# Design review: a minibinder for a TbsP-like domain protein

The target was the transcriptional regulator TbsP-like C-terminal domain-containing protein from Halorubraceae.

Target sequence: MAADIGDQSREDFDTVLSSLETARGDGDGLDEVTISLLVAAKNDVLLYDISKWGEDVGIASKATFSRTKTRLEELGLIDTEKVPIDVGRPRLRLKLGDERLHGADAEELASVAQSMIAS

Starting binder sequence: SDEFNIEIKIMEKRIKRIEKRLENVPGENKELLEEIKELIKKLKKLLAEAEDKDDEEKREIIKEADKIFFKIIILLLLLFVEEEKSKKRKKKRQ

Modelled complex:
């Protein structure tokens, strides 16, 4: 399992890392916020959690994550699902947008995202 | 040049934030954590060396540093996502 970073999960990490490094290029490809949101959406992570994490590690503000999420929604790469909580406004769970993307691995997702953002 | 020095300072600040987060990570991710720590060490060395170089060399060192920094961020992202998936499965099974 990838959360257990023992021997069995290392090759999966290396493959995903290589794919995302290719998508980043020399800095003229996908940026850190976009990559973070796409990976979070592939894994059904809450927007709140990925944006808090991103701010804590110094990638960008929570506001930047929210604005970028909206842009990715407009492109069809990301969708959101309201998740009720006991108190307060519902949280937003990130999802990959088009259902044809739901089976995409990290390499395929990065490739599609580069094409749609560059256009 | 001032633009390169600003970029170096921004990277150094981000490294410090990452190092602080790594202080309390449990030992079950030991091998990957050591890889991240080694990448941070390499990154710090490159940034320090860049300040003594001319603009062309400084630009190339910063470009390499940016690639190392990105690798660190992706490894941290993958760890974070797997942690979140583990919490979700645990809650659903209960």
């Amino acid at each position: 399992m990838a959360a257990d970073i023992g021997d069995q999960s290392r090759e999966d990490f290396d493959t995903v890392l290589s794919s995302l490094e290719t998508a980043r290029g020399d800095g003229d490809g996908l940026d850190e916020v976009t990559i973070s949101l796409l990976v979070a959406a592939k894994n059904d992570v809450l927007l709140y959690d990925i944006s808090k994490w991103g701010e804590d590690v110094g990638i960008a503000s929570k506001a930047t994550f929210s604005r970028t999420k909206t842009r990715l929604e407009e492109l069809g790469l990301i969708d959101t699902e309201k998740v009720p909580i006991d108190v307060g406004r519902p949280r937003l769970r990130l999802k990959l947008g088009d259902e044809r993307l739901h089976g995409a691995d990290a390499e395929e997702l990065a490739s599609v995202a580069q094409s749609m953002i560059a256009s | 040049s001032d633009e390169f020095n600003i970029e170096i300072k921004i990277m150094e600040k981000r490294i410090k934030r990452i190092e602080k987060r790594l202080e309390n990570v449990p030992g079950e991710n030991k091998e990957l954590l050591e890889e991240i720590k080694e990448l941070i060490k390499k990154l710090k060395k490159l940034l320090a060396e860049a300040e003594d170089k001319d603009d062309e060399e400084k630009r190339e060192i910063i470009k390499e540093a940016d690639k190392i920094f990105f690798k660190i961020i992706i490894l941290l992202l993958l760890l974070f996502v797997e942690e979140e998936k583990s919490k979700k499965r645990k809650k659903k099974r209960q």

All structures and binding changes described here were predicted by computation, not measured.

## R21Y+L76E+L77H+R89Q

The modeled complex suggested that R21Y+L76E+L77H+R89Q greatly loosened binding relative to the starting sequence, which remained the working design. On binder helix 3, L77 had rested against target I35, S36, V39 and W53. H77 hydrogen-bonded to S36 but left I35, while neighboring E76 pressed against W53. Polar groups may have been costly on this largely hydrophobic patch. However, binder Y21 also gave up a salt bridge to target D56 and the pose shifted, so the cause was not isolated.

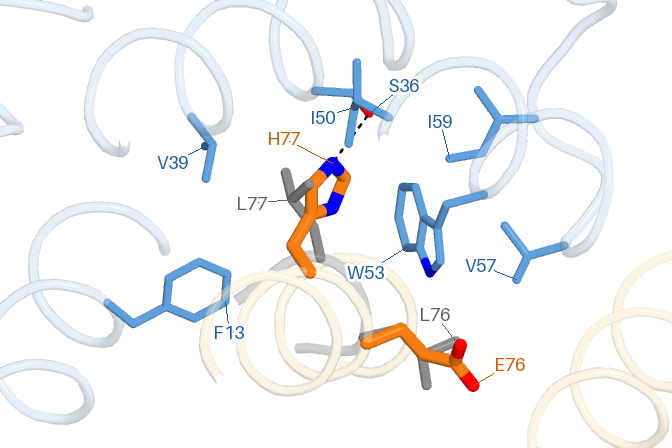
Binder L77H+L76E near target S36, V39 and W53, with old side chains in gray, new ones in orange and target residues in blue. In every panel, a dashed line is a polar contact in that particular model; the text goes by what most predictions agree on, which may be fewer bonds.

## R21V+K88R

With R21V+K88R included, the binder was expected to outbind the working design. On binder helix 1, V21 traded the salt bridge with target D56 for packing against D56 and V57. Near the end of helix 3, binder R88 hydrogen-bonded to the backbone of target N43 and D44, though it stayed close to the like charge of target R93. Either valine's compact nonpolar surface or arginine's extra hydrogen-bond donors could have helped. Both substitutions entered the working design.

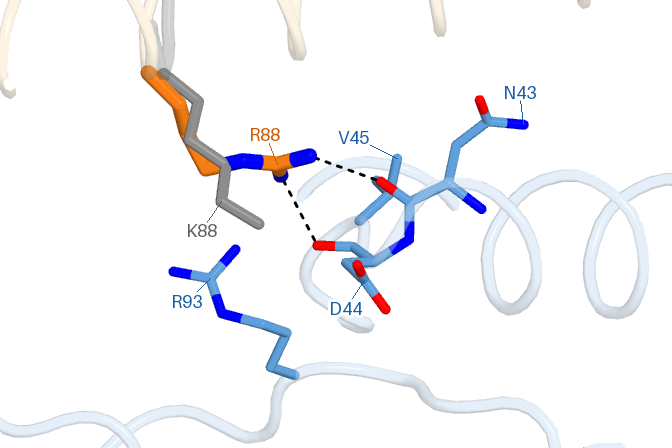
Binder K88R beside target N43, D44, V45 and R93.

## F70A+E82D

The predicted effect of F70A+E82D, judged against the working design, was neutral, and the pair was not kept. Binder F70 had spanned target L20, E21, R24, E32 and I35, whereas alanine reached only R24. Binder D82 left target F13 for I5, near the like charge of D4. New contacts from binder K71, I73 and I74 to target E21 and E32 may have made up for the missing ring.

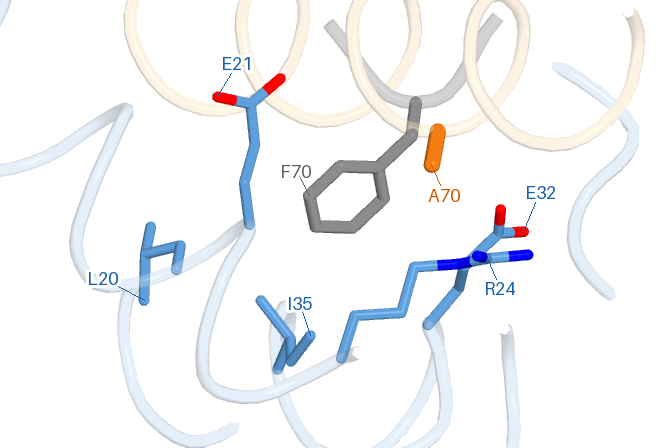
Binder F70A with target L20, E21, R24, E32 and I35.

## R14K+E28H+L78F+K90E

The modeled affinity of R14K+E28H+L78F+K90E probably stayed level with the working design, which was retained. On helix 1, binder K14 lost arginine's salt bridge to target E32. Binder F78 preserved leucine's contacts with target F13 and V16 and also reached I5, so a small gain may have offset a small loss. Binder H28 and E90 made no lasting contact.

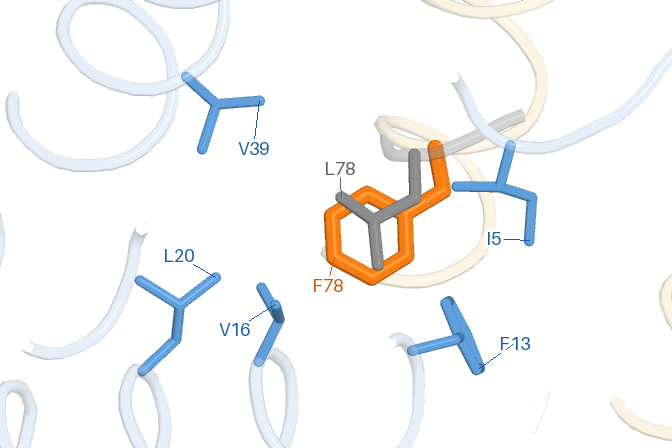
Binder L78F near target I5, F13 and V16.

## D66Y+F80Y+E83W+K90V

Modeling suggested that D66Y+F80Y+E83W+K90V bound far more loosely than the working design, and it was dropped. The variant could not be placed reliably on the target, leaving its new contacts unknown. Previously, binder D66 had formed a salt bridge with target R24, and binder F80 had lain against target D49, I50 and W53. Losing the charge pair or crowding that site with a hydroxyl were plausible causes. Binder positions 83 and 90 had lacked stable partners.

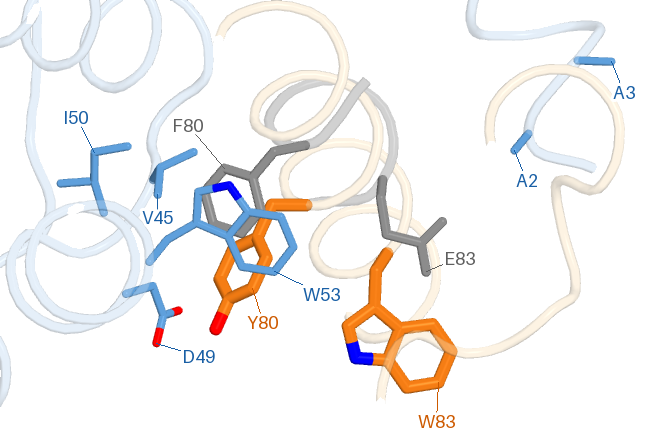
Binder positions of F80Y+E83W, with target V45, D49, I50 and W53.

## E28D+I74V+L78M+S86Q

A binder carrying E28D+I74V+L78M+S86Q was expected to track the working design closely and did not replace it. Binder V74 still met target L17 and L20, and binder M78 still covered target F13 and V16. These conservative hydrophobic exchanges apparently did the same job as the originals. Binder D28, in a loop, only grazed the target, and Q86 did not engage it.

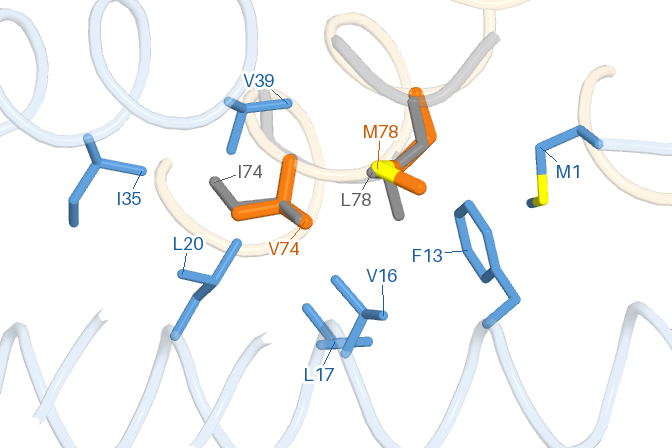
Binder L78M+I74V facing target F13, V16, L17 and L20.

## R17M+E31D+L77F+E82M

The computed effect of R17M+E31D+L77F+E82M was a large reduction in binding, so the working design stood. Binder M17 lost arginine's hydrogen bonds to the backbone of target E55 and D56, and the shorter D31 on binder helix 2 lost a salt bridge to target R10. Binder F77 left target S36 and reached A40 and I50, while binder M82 moved from target F13 to I5. The ring may have been too bulky for the leucine site, although the lost polar bonds could also have mattered.

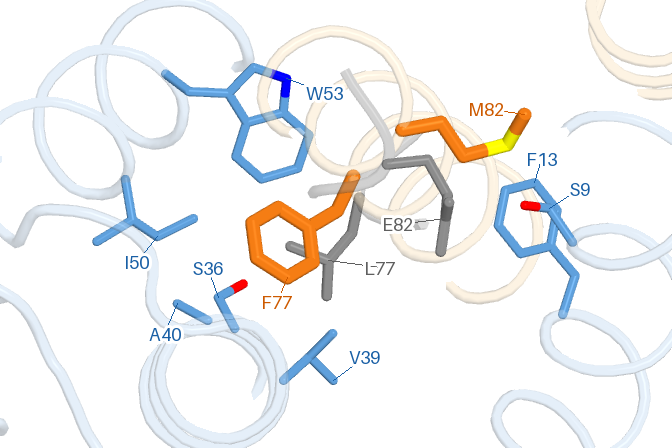
Binder L77F+E82M with target F13, S36, V39, A40, I50 and W53.

## F70L+V81T+E83N+R88M

The predicted affinity of F70L+V81T+E83N+R88M probably sank far below that of the working design, and the variant was discarded. Binder V81 had touched target V39, N43 and V45, but the more polar threonine kept only N43. Binder M88 could not reproduce arginine's hydrogen bonds to the target backbone, and binder L70 lost target L20, E32 and I35. Since alanine had been tolerated at position 70, the changes at 81 and 88 seemed the likelier causes.

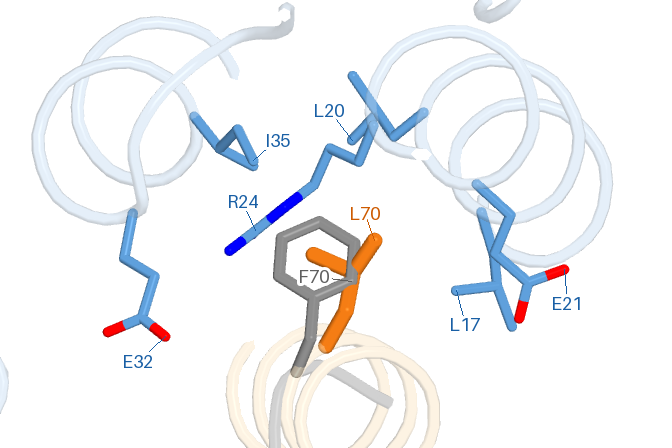
Binder F70L among target L17, L20, E21, R24, E32 and I35.

## E31T+E84Y

The modeled complex suggested that E31T+E84Y left binding about where the working design had it, and neither substitution was adopted. Binder Y84 removed a negative charge near target D49 and hydrogen-bonded to both D49 and the backbone of target L46. Binder T31, however, gave up the salt bridge to target R10. The two effects may have canceled, or both may have been minor.

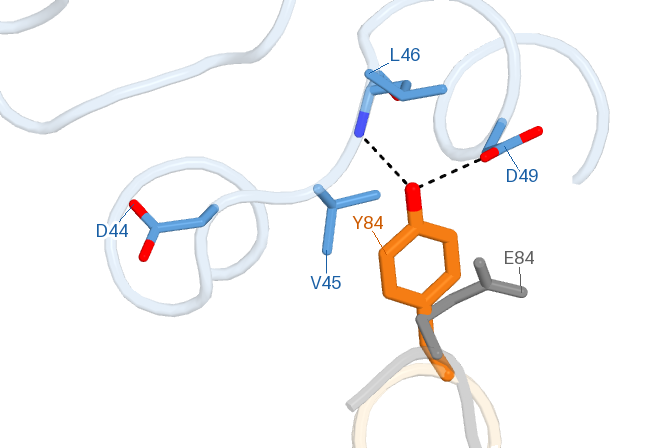
Binder E84Y beside target D44, V45, L46 and D49.

## R14Y+R17H+E31Q+F80V

With R14Y+R17H+E31Q+F80V, the binder was predicted to fall far short of the working design, and it was set aside. No dependable bound arrangement emerged. The substitutions removed the side chains that had paired with target E32 and R10 and bonded to the backbone of target E55 and D56. They also shrank binder F80, perhaps leaving target I50 and W53 poorly covered. Any combination of these losses could have been responsible.

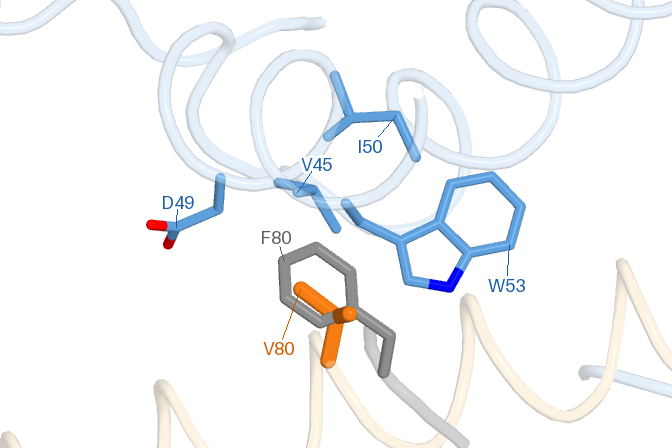
The binder position of F80V, with target V45, D49, I50 and W53.

## R14K+E31N+L78Y+L79M

Against the working design, the computed effect of R14K+E31N+L78Y+L79M was neutral, and nothing was carried forward. Binder K14 and N31 lost the salt bridges to target E32 and R10, suggesting that neither was essential. Binder Y78 kept target F13 but lost V16, and binder M79 disengaged. Binder I74 and L75 picked up contact with F13, possibly compensating.

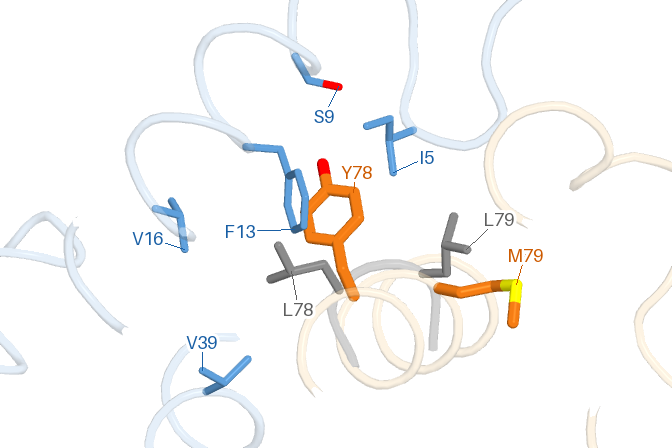
Binder L78Y+L79M near target I5, S9, F13 and V16.

## R14K+R17K+I72T+S86Q

The predicted affinity of R14K+R17K+I72T+S86Q probably matched that of the working design, which stayed in place. Both binder lysines only brushed the target around V57 and G58, without the arginines' salt bridge or backbone hydrogen bonds. Those bonds therefore appeared dispensable, though new packing of binder I18 against target V57 may have helped. Binder positions 72 and 86 had no persistent contact before or after.

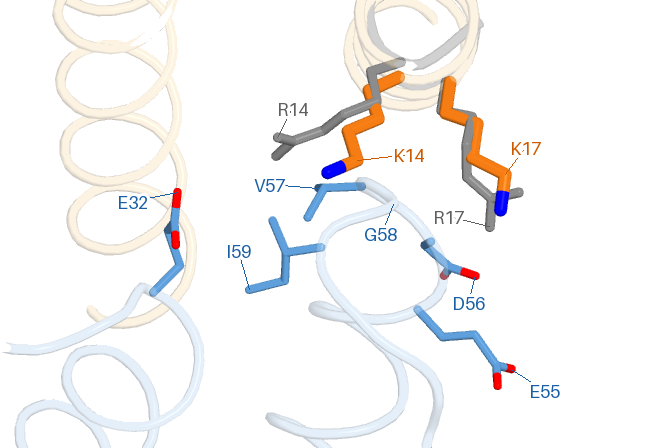
Binder R17K+R14K with target E32 and the stretch from E55 to I59.

## R17K+N24K+E35Y+E82Q

The modeled complex suggested that R17K+N24K+E35Y+E82Q tightened binding over the working design, and all four substitutions were carried forward. Their own contacts did not explain the gain. Binder K17 lost the backbone bonds to target E55 and D56, binder Y35 lost a salt bridge to target R10, and binder Q82 only skimmed target S9 and F13. Binder K24 found no partner. The benefit may have been indirect, since binder R14 regained a hydrogen bond to the backbone of target G58 and binder L75 reached target L17.

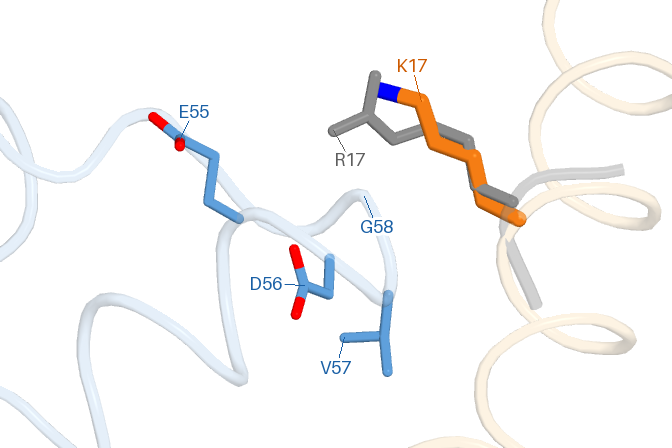
Binder R17K beside target E55, D56, V57 and G58.

## E31A+L77V+V81W+E84D

With E31A+L77V+V81W+E84D included, the binder was expected to underperform the updated working design and was not kept. Binder V77 retained target S36, V39 and W53 with a smaller side chain. Binder W81 left target V39 and N43 for D49, I50 and W53, the surface already used by binder F80. Binder A31 lost its bridge to target R10, and binder D84 lost target V45. A poorer size match at 77 and 81 was a reasonable but unisolated explanation.

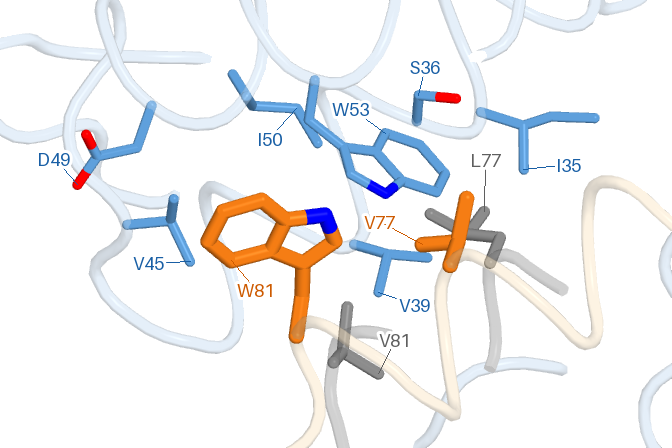
Binder V81W+L77V with target S36, V39, V45, D49, I50 and W53.

## L32I+K71R+L78E+Q82R

The predicted effect of L32I+K71R+L78E+Q82R was neutral, leaving the working design unchanged. Binder R71 kept target L17 and added salt bridges to D14 and E21. Binder E78 abandoned the hydrophobic target residues F13 and V16 for M1 and A2. Binder I32 still contacted target F13, which binder R82 only grazed. The new charge pairs may have balanced the lost nonpolar packing.

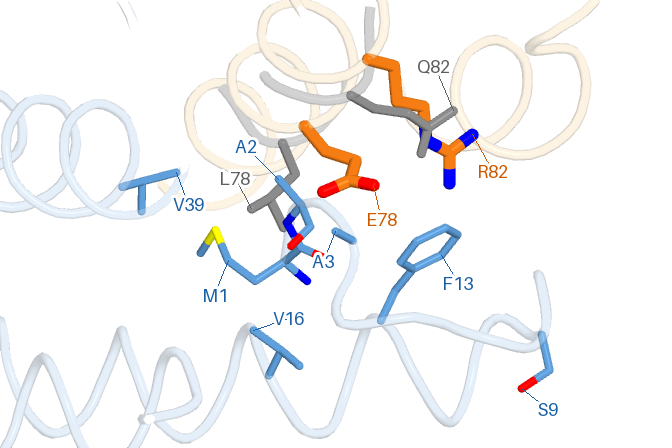
Binder L78E+Q82R near target M1, A2, F13 and V16.

## R14Y+F70W

The modeled affinity of R14Y+F70W probably fell below that of the working design, and the pair was rejected. Binder Y14 lay against target G58 but lost both the hydrogen bond to its backbone and the salt bridge to target E32. Binder W70 kept most of phenylalanine's partners but lost target L20. Similar contact losses had been tolerated with K14 and A70, so an awkward fit of one or both larger rings seemed more plausible than the missing contacts alone.

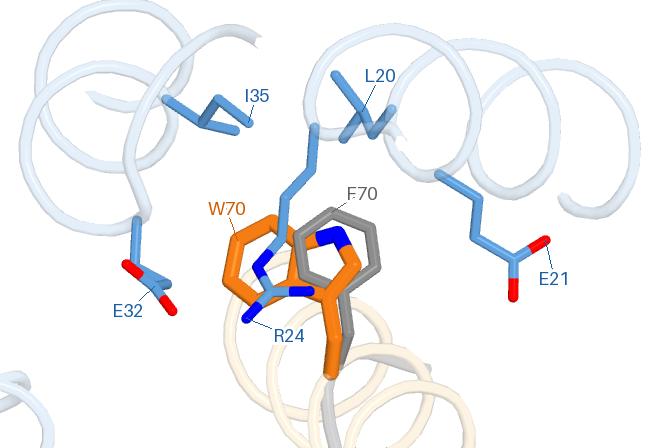
Binder F70W with target L20, E21, R24, E32 and I35.

## Final design: R17K+R21V+N24K+E35Y+E82Q+K88R

The best design combined R21V+K88R with R17K+N24K+E35Y+E82Q. It was predicted to bind better than the starting binder, with a confidently modeled interface.

Final binder sequence: SDEFNIEIKIMEKRIKKIEKVLEKVPGENKELLEYIKELIKKLKKLLAEAEDKDDEEKREIIKEADKIFFKIIILLLLLFVQEEKSKRRKKKRQ

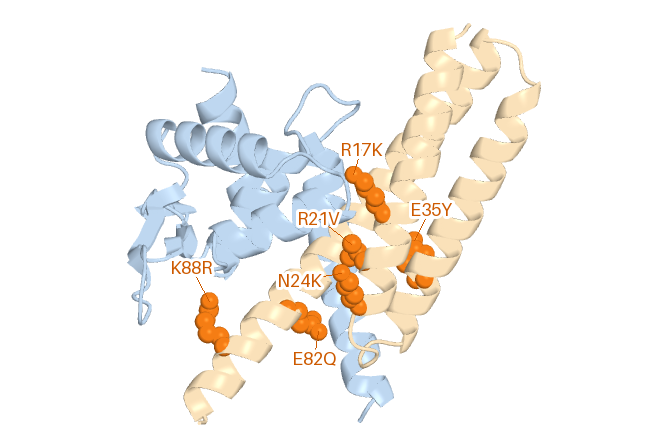
The final complex, with the target in pale blue, the binder in pale orange and side chains that differ from the start as orange spheres.

## What the predictions favored

The predictions favored a hydrophobic face on binder helix 3: leucine at 77 against target S36, V39 and W53, phenylalanine at 80 against target D49, I50 and W53, and valine at 81 against target V39, N43 and V45. Every variant that changed the size or polarity of one of these three fared worse, although each also carried other substitutions. Beside this core, the favored pairing was a small hydrophobic residue at binder 21, next to target V57, and arginine at binder 88, donating a hydrogen bond to the backbone of target D44.

The target surface from F13 to L20 was more forgiving. Binder 74 accepted valine, and binder 78 accepted aromatic, flexible and even acidic side chains, without a predicted net gain. Binder 70 tolerated alanine, while leucine and tryptophan appeared only in poorer variants.

At binder 14 and 17, near acidic parts of the target, the predictions were compatible with arginine or lysine, and other residues occurred only in variants that lost ground. Individual salt bridges were a poor guide, since both improvements gave one up. The main changes to avoid, on these predictions, were polar or differently sized side chains at binder 77, 80 and 81, and loss of positive charge at binder 14 and 17.